The target is heat shock protein C from Deinococcus.

Target sequence: MTKWPPFLYREQVYDLSHLDGFTCEYLKPAQDGKPAVTYRVFVHFGHHCFTEKKKPGDDPALEYRHVTNRDYRSFDTLRYELSRQLPALVRDLMGRKCFHTGHGNSFTIEVTSREGEQVEYEVYFKPYKEQGSRQLRLIVESAFPRDADRLENRPRTKPVKFEFLLYNTQMNRPVKVQR

Starting binder: MKEILKNAEKVAFIDEDKKITLIAFLKNGSIYEIIYDKKTKEITVKAIAEMPPIKVEPITLKDILEVAEKFKKQ

Every structure and binding outcome here is a prediction from a modelled interface, not a measurement.

Step 1 is F13Y+F25Y, which in predicted binding is neither a gain nor a loss against the starting design, our baseline. On binder strand 1, Tyr13 keeps phenylalanine's contact with target Gln131 and its backbone hydrogen bond to Asn172. On strand 2, Tyr25 still lies against target His44, Arg137 and Ile139. The hydroxyls seem to add little, and neither mutation is kept.

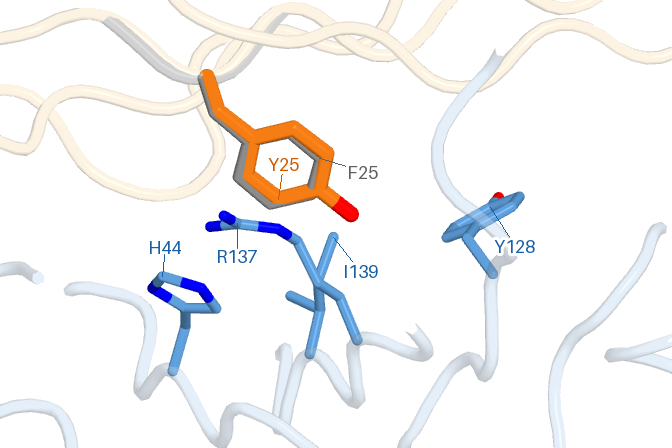
F25Y beside target His44, Tyr128, Arg137 and Ile139, with the old side chain gray, the new one orange and target residues blue. These views use one predicted model apiece and draw its polar contacts as dashes; only those that persist from model to model count as bonds in the text.

Step 2 adds F25Y+A47L+I54T+A68S, which should make binding far weaker. Tyr25 keeps its partners, and Leu47 on strand 4 reaches target His47 and His66. Loop residue Thr54 loses a faint contact with target Thr68, while Ser68 on helix 2 still hydrogen-bonds to target Gln131. Elsewhere, binder Phe13, Glu50 and Met51 each lose a contact, which may outweigh the gains.

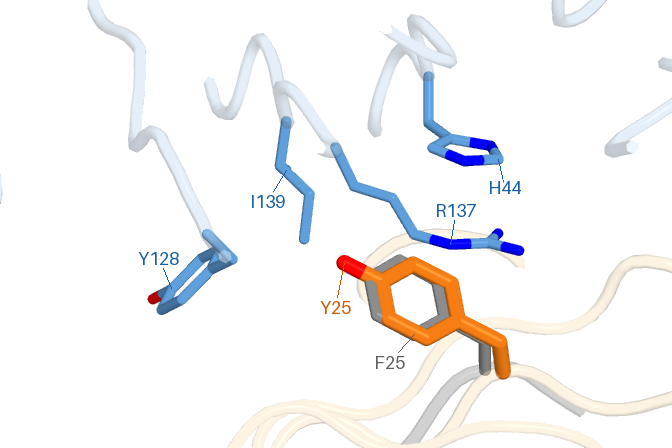
F25Y with target His44, Tyr128, Arg137 and Ile139.

The short version for step 3, V11N+A12G+A49S+E50Y: far worse predicted binding. Asn11 adds a hydrogen bond to target Gln131, Ser49 stays against target Trp4, and Tyr50 spreads across target His47 and Tyr64 through Val67. Gly12, however, loses alanine's contact with target Tyr128, and glycine may also loosen strand 1. We cannot single out a cause, but extra contacts clearly guarantee nothing.

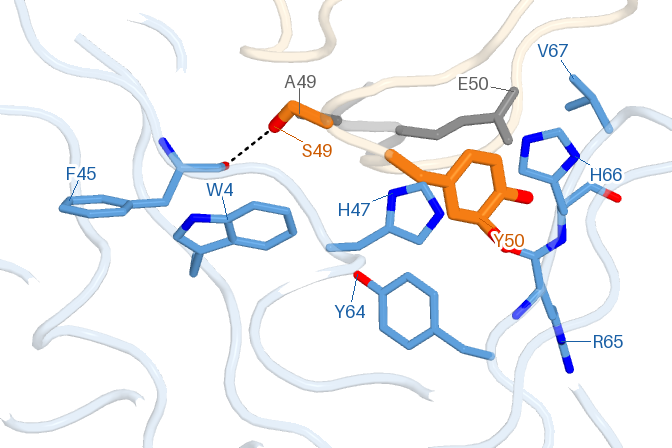
E50Y and A49S with target Trp4, His47 and Tyr64 through Val67.

In step 4 the binder carries F25Y alone, and its modelled association is on par with the baseline. Either ring covers target His44, Arg137 and Ile139, suggesting that the shared aromatic surface does the work. Phe25 stays.

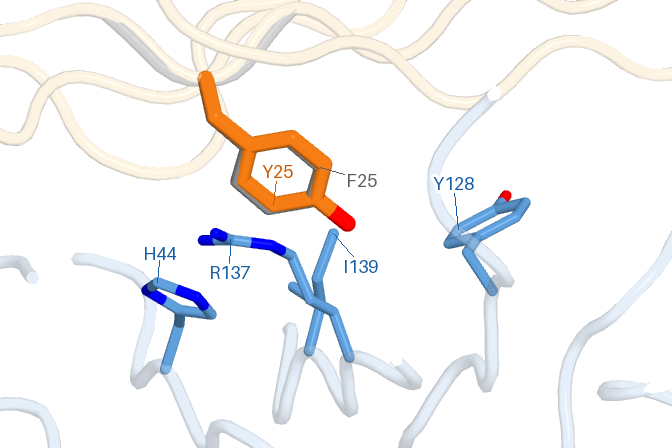
F25Y among target His44, Tyr128, Arg137 and Ile139.

With E16Q+I48R+I54K+K72F, step 5, predicted binding worsens. Neutral Gln16 gives up the salt bridge to target Lys176, and Lys54 and Phe72 find no lasting partner. On strand 4, Arg48 pairs with target Glu141, but binder Lys46 loses its own bridge to that residue. Arg48 also sits near the positive target Lys126, so the exchange of charges is plausibly a poor one.

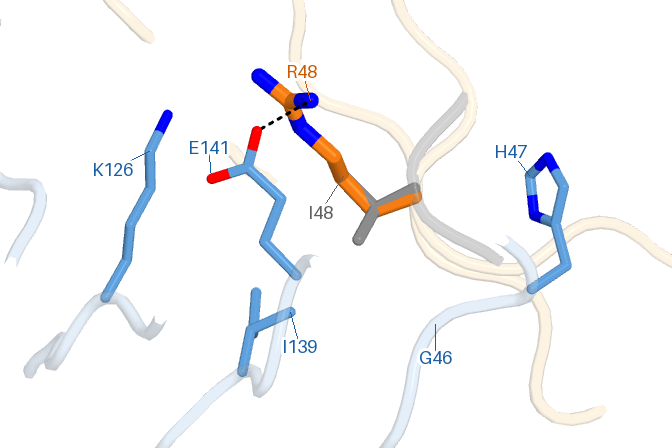
I48R with target His47, Lys126, Ile139 and Glu141.

When you put V11P+I31W+A68L+K72R into the binder in step 6, computed affinity falls sharply. The large Trp31 on strand 3 extends from target His44 to Phe45, Gly46 and Ile139, and hydrogen-bonds to Thr2. The other mutations all loosen the hold on target Gln131: Pro11 keeps only the backbone pairing, while Leu68 and Arg72 merely graze it. That loss, or proline straining a strand, may explain the drop.

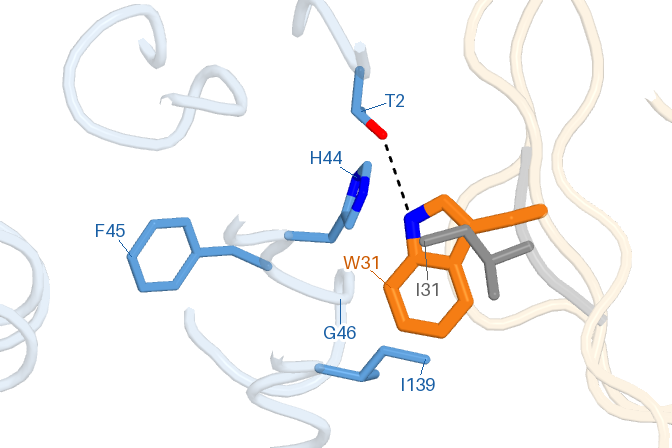
I31W with target Thr2, His44, Phe45, Gly46 and Ile139.

Step 7, E50N, is a predicted improvement in binding over the baseline. In the binder loop after strand 4, Glu50 rests on target Val67 and hydrogen-bonds to Thr68. Asn50 keeps only the backbone hydrogen bond to target His47, and binder Val56 now meets target Val67. A shorter side chain may fit better here, though the contacts alone do not explain the gain. This becomes the baseline.

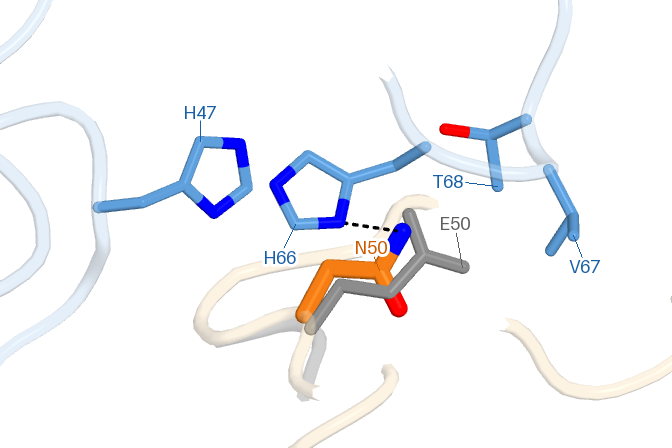
E50N with target His47, His66, Val67 and Thr68.

Adding V45I+M51I in step 8 is expected to make binding tighter. On strand 4, Ile45 gains a backbone hydrogen bond to target Asn69, where valine has no regular partner. In the loop, Met51 contacts target Thr2 and Trp4, whereas Ile51 sits against Trp4 and Pro5. A branched hydrophobic side chain may suit those rings, although neither mutation is tested alone. Both carry forward.

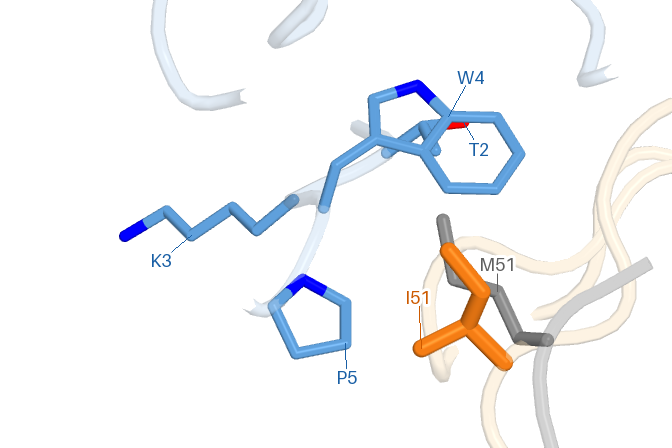
M51I with target Thr2, Lys3, Trp4 and Pro5.

For step 9, N50D+A68V, the prediction in short is worse binding. In the current baseline Asn50 only skims target His66 and Val67, while Asp50 makes backbone hydrogen bonds to target His47 and Tyr64. Val68 touches target Gln131 but lacks alanine's backbone hydrogen bond to it, and binder Ile51 loses target Pro5. These losses may dominate, and the pair is dropped.

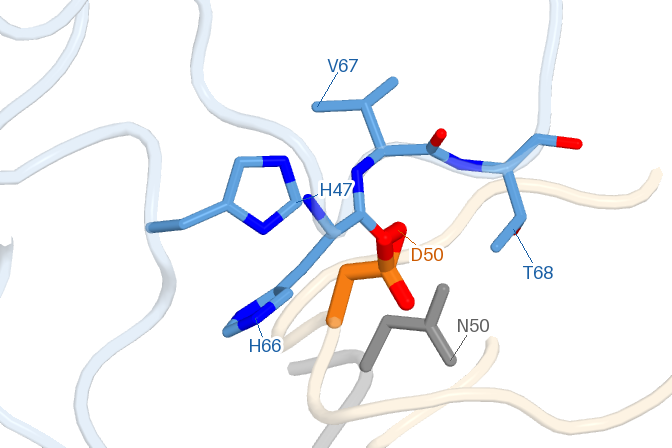
N50D with target His47, His66, Val67 and Thr68.

For the binder carrying E33D, step 10, predicted association matches the baseline. The shorter Asp33 on strand 3 loses the salt bridge to target Lys126 and remains near the negative target Glu141. That bridge therefore seems dispensable here, though the baseline retains Glu33.

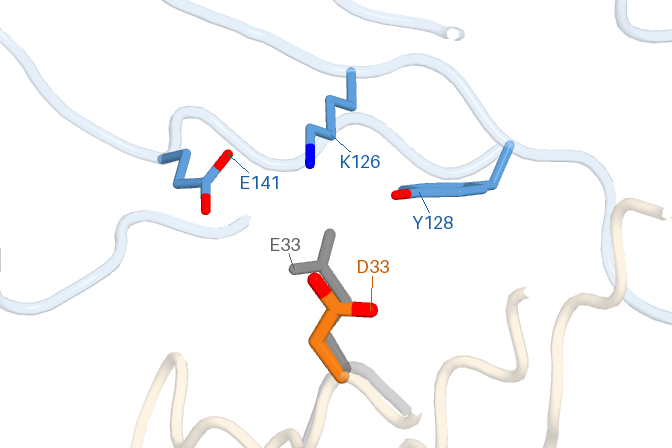
E33D with target Lys126, Tyr128 and Glu141.

Modelled binding with E33D+I45K+K46Y+A68T, step 11, worsens. Lys45 preserves the backbone hydrogen bond to target Asn69, but Asp33 and Tyr46 give up the salt bridges to target Lys126 and Glu141. Binder Thr68 trades the backbone hydrogen bond to target Gln131 for simple packing. Since E33D alone is tolerated, the cost probably lies in the other mutations or in losing both bridges together.

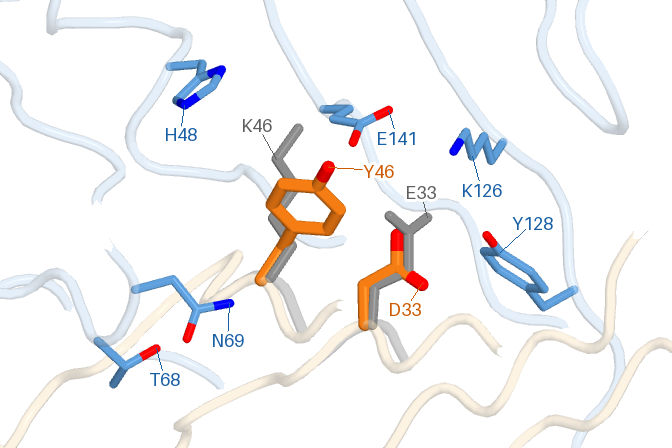
K46Y and E33D with target Thr68, Asn69, Lys126 and Glu141.

When you introduce K72S in step 12, predicted affinity holds. Lys72 on helix 2 leans on target Gln131, whereas the small Ser72 only brushes Gln131 and Gly132. This contact appears to matter little, and the baseline is unchanged.

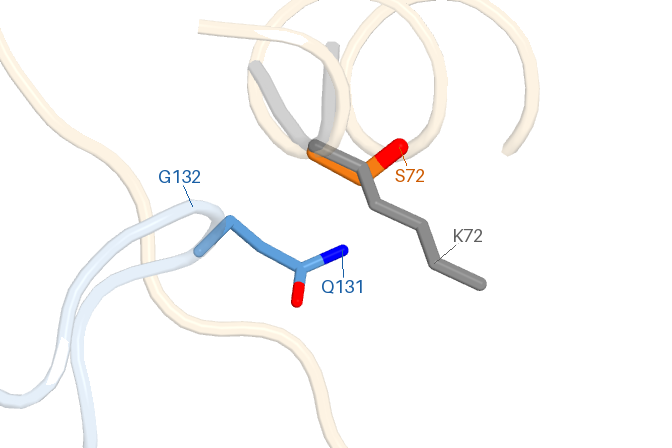
K72S with target Gln131 and Gly132.

In terms of computed binding, G29M in step 13 is a setback from the baseline. Gly29 on strand 3 makes a backbone hydrogen bond to target Thr2, which Met29 replaces with packing along target Met1, Thr2 and Lys3. Glycine may permit a backbone shape that methionine cannot comfortably adopt.

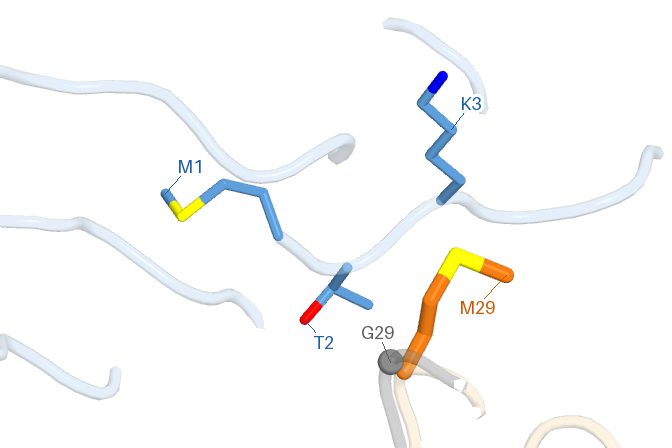
G29M with target Met1, Thr2 and Lys3.

Step 14 adds I31V, which is expected to leave binding no different. Valine is a carbon shorter yet still reaches target His44 from strand 3, so the smaller hydrophobic group seems sufficient. Ile31 stays.

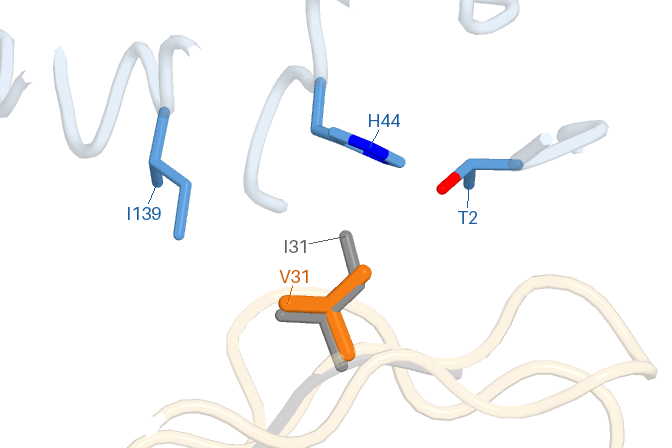
I31V with target Thr2, His44 and Ile139.

In step 15 the binder carries S30N+I48L+N50D+P53G, and its predicted association is favored over the baseline. Leu48 exchanges isoleucine's backbone pairing with target His47 for packing against Ile139 and Glu141. Asp50 makes backbone hydrogen bonds to target His47 and Tyr64, rests on His47 and hydrogen-bonds to His66, a reasonable setting for a short acidic residue. Asn30 has no regular partner, and Gly53 only grazes target Val67.

Binder Phe13 and Glu16 also recover their links to target Asn172 and Lys176. Because N50D appears in the losing step 9 too, the credit belongs to the combination, which becomes the baseline.

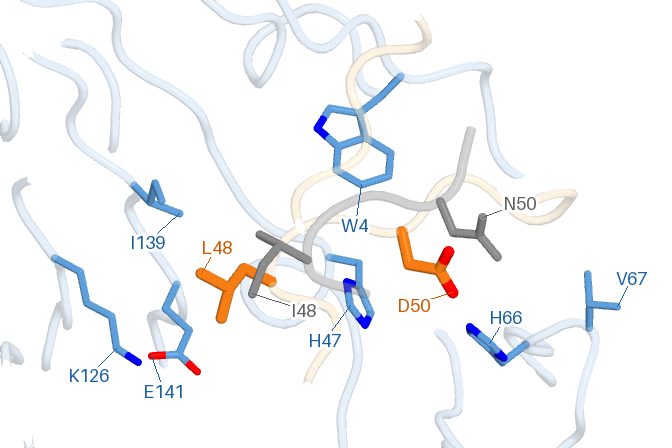
I48L and N50D with target His47, His66, Ile139 and Glu141.

The short version for step 16, I51H+F71L: worse predicted binding. His51 keeps target Trp4 and hydrogen-bonds to the backbone of Lys3, but leaves Pro5, while binder Pro52 loses target Tyr64. On helix 2, Leu71 scarcely reaches target Gln131, which the phenylalanine ring contacts. Reduced packing at either site could be responsible, and neither mutation is kept.

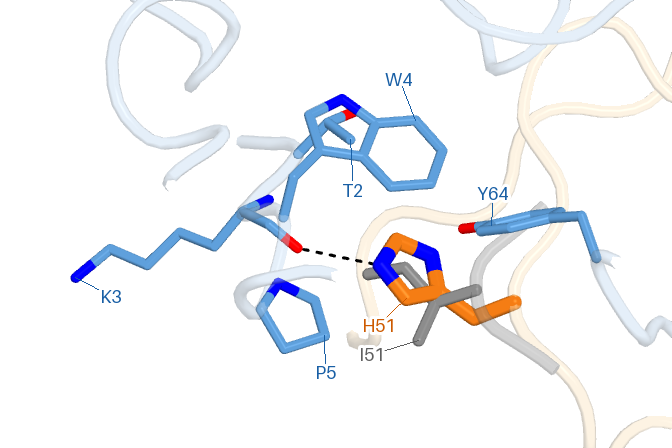
I51H with target Lys3, Trp4, Pro5 and Tyr64.

The best design overall comes from step 15 and differs from the start by S30N+V45I+I48L+E50D+M51I+P53G. It is predicted to bind far better than the starting binder, with a confidently modelled interface.

Final binder: MKEILKNAEKVAFIDEDKKITLIAFLKNGNIYEIIYDKKTKEITIKALADIPGIKVEPITLKDILEVAEKFKKQ

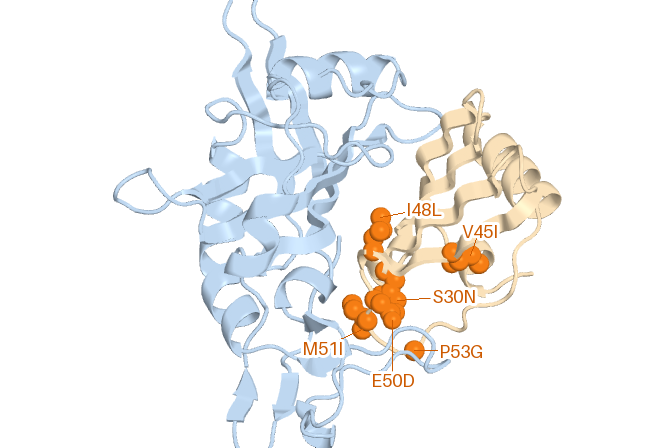
The whole final complex, with the target pale blue, the binder pale orange and side chains that differ from the start as orange spheres.

What does this target want from a binder? The predictions favor a hydrophobic sheet face, with binder Ala12, Ile14 and Ile23 against target Tyr128. Around target His44 and Ile139, they accept phenylalanine or tyrosine at binder position 25 and isoleucine or valine at 31. Binder Glu16 and Lys46 supply opposite charges for target Lys176 and Glu141, while positions 33 and 72 tolerate shorter side chains.

The predicted gains cluster in strand 4 and the following loop. The favored combination places Leu48 against target Ile139 and Glu141, a short polar residue at 50 beside target His47 and His66, and hydrophobic Ile51 against target Trp4 and Pro5.

The predictions also favor keeping Gly29 for its backbone hydrogen bond to target Thr2, and Val11, Ala68 and Phe71 around target Gln131. Every design that replaces Ala68 fares worse, although always alongside other mutations. With the same caution, they argue against proline or glycine in strand 1, arginine at binder position 48 near target Lys126, and sacrificing established contacts for added bulk.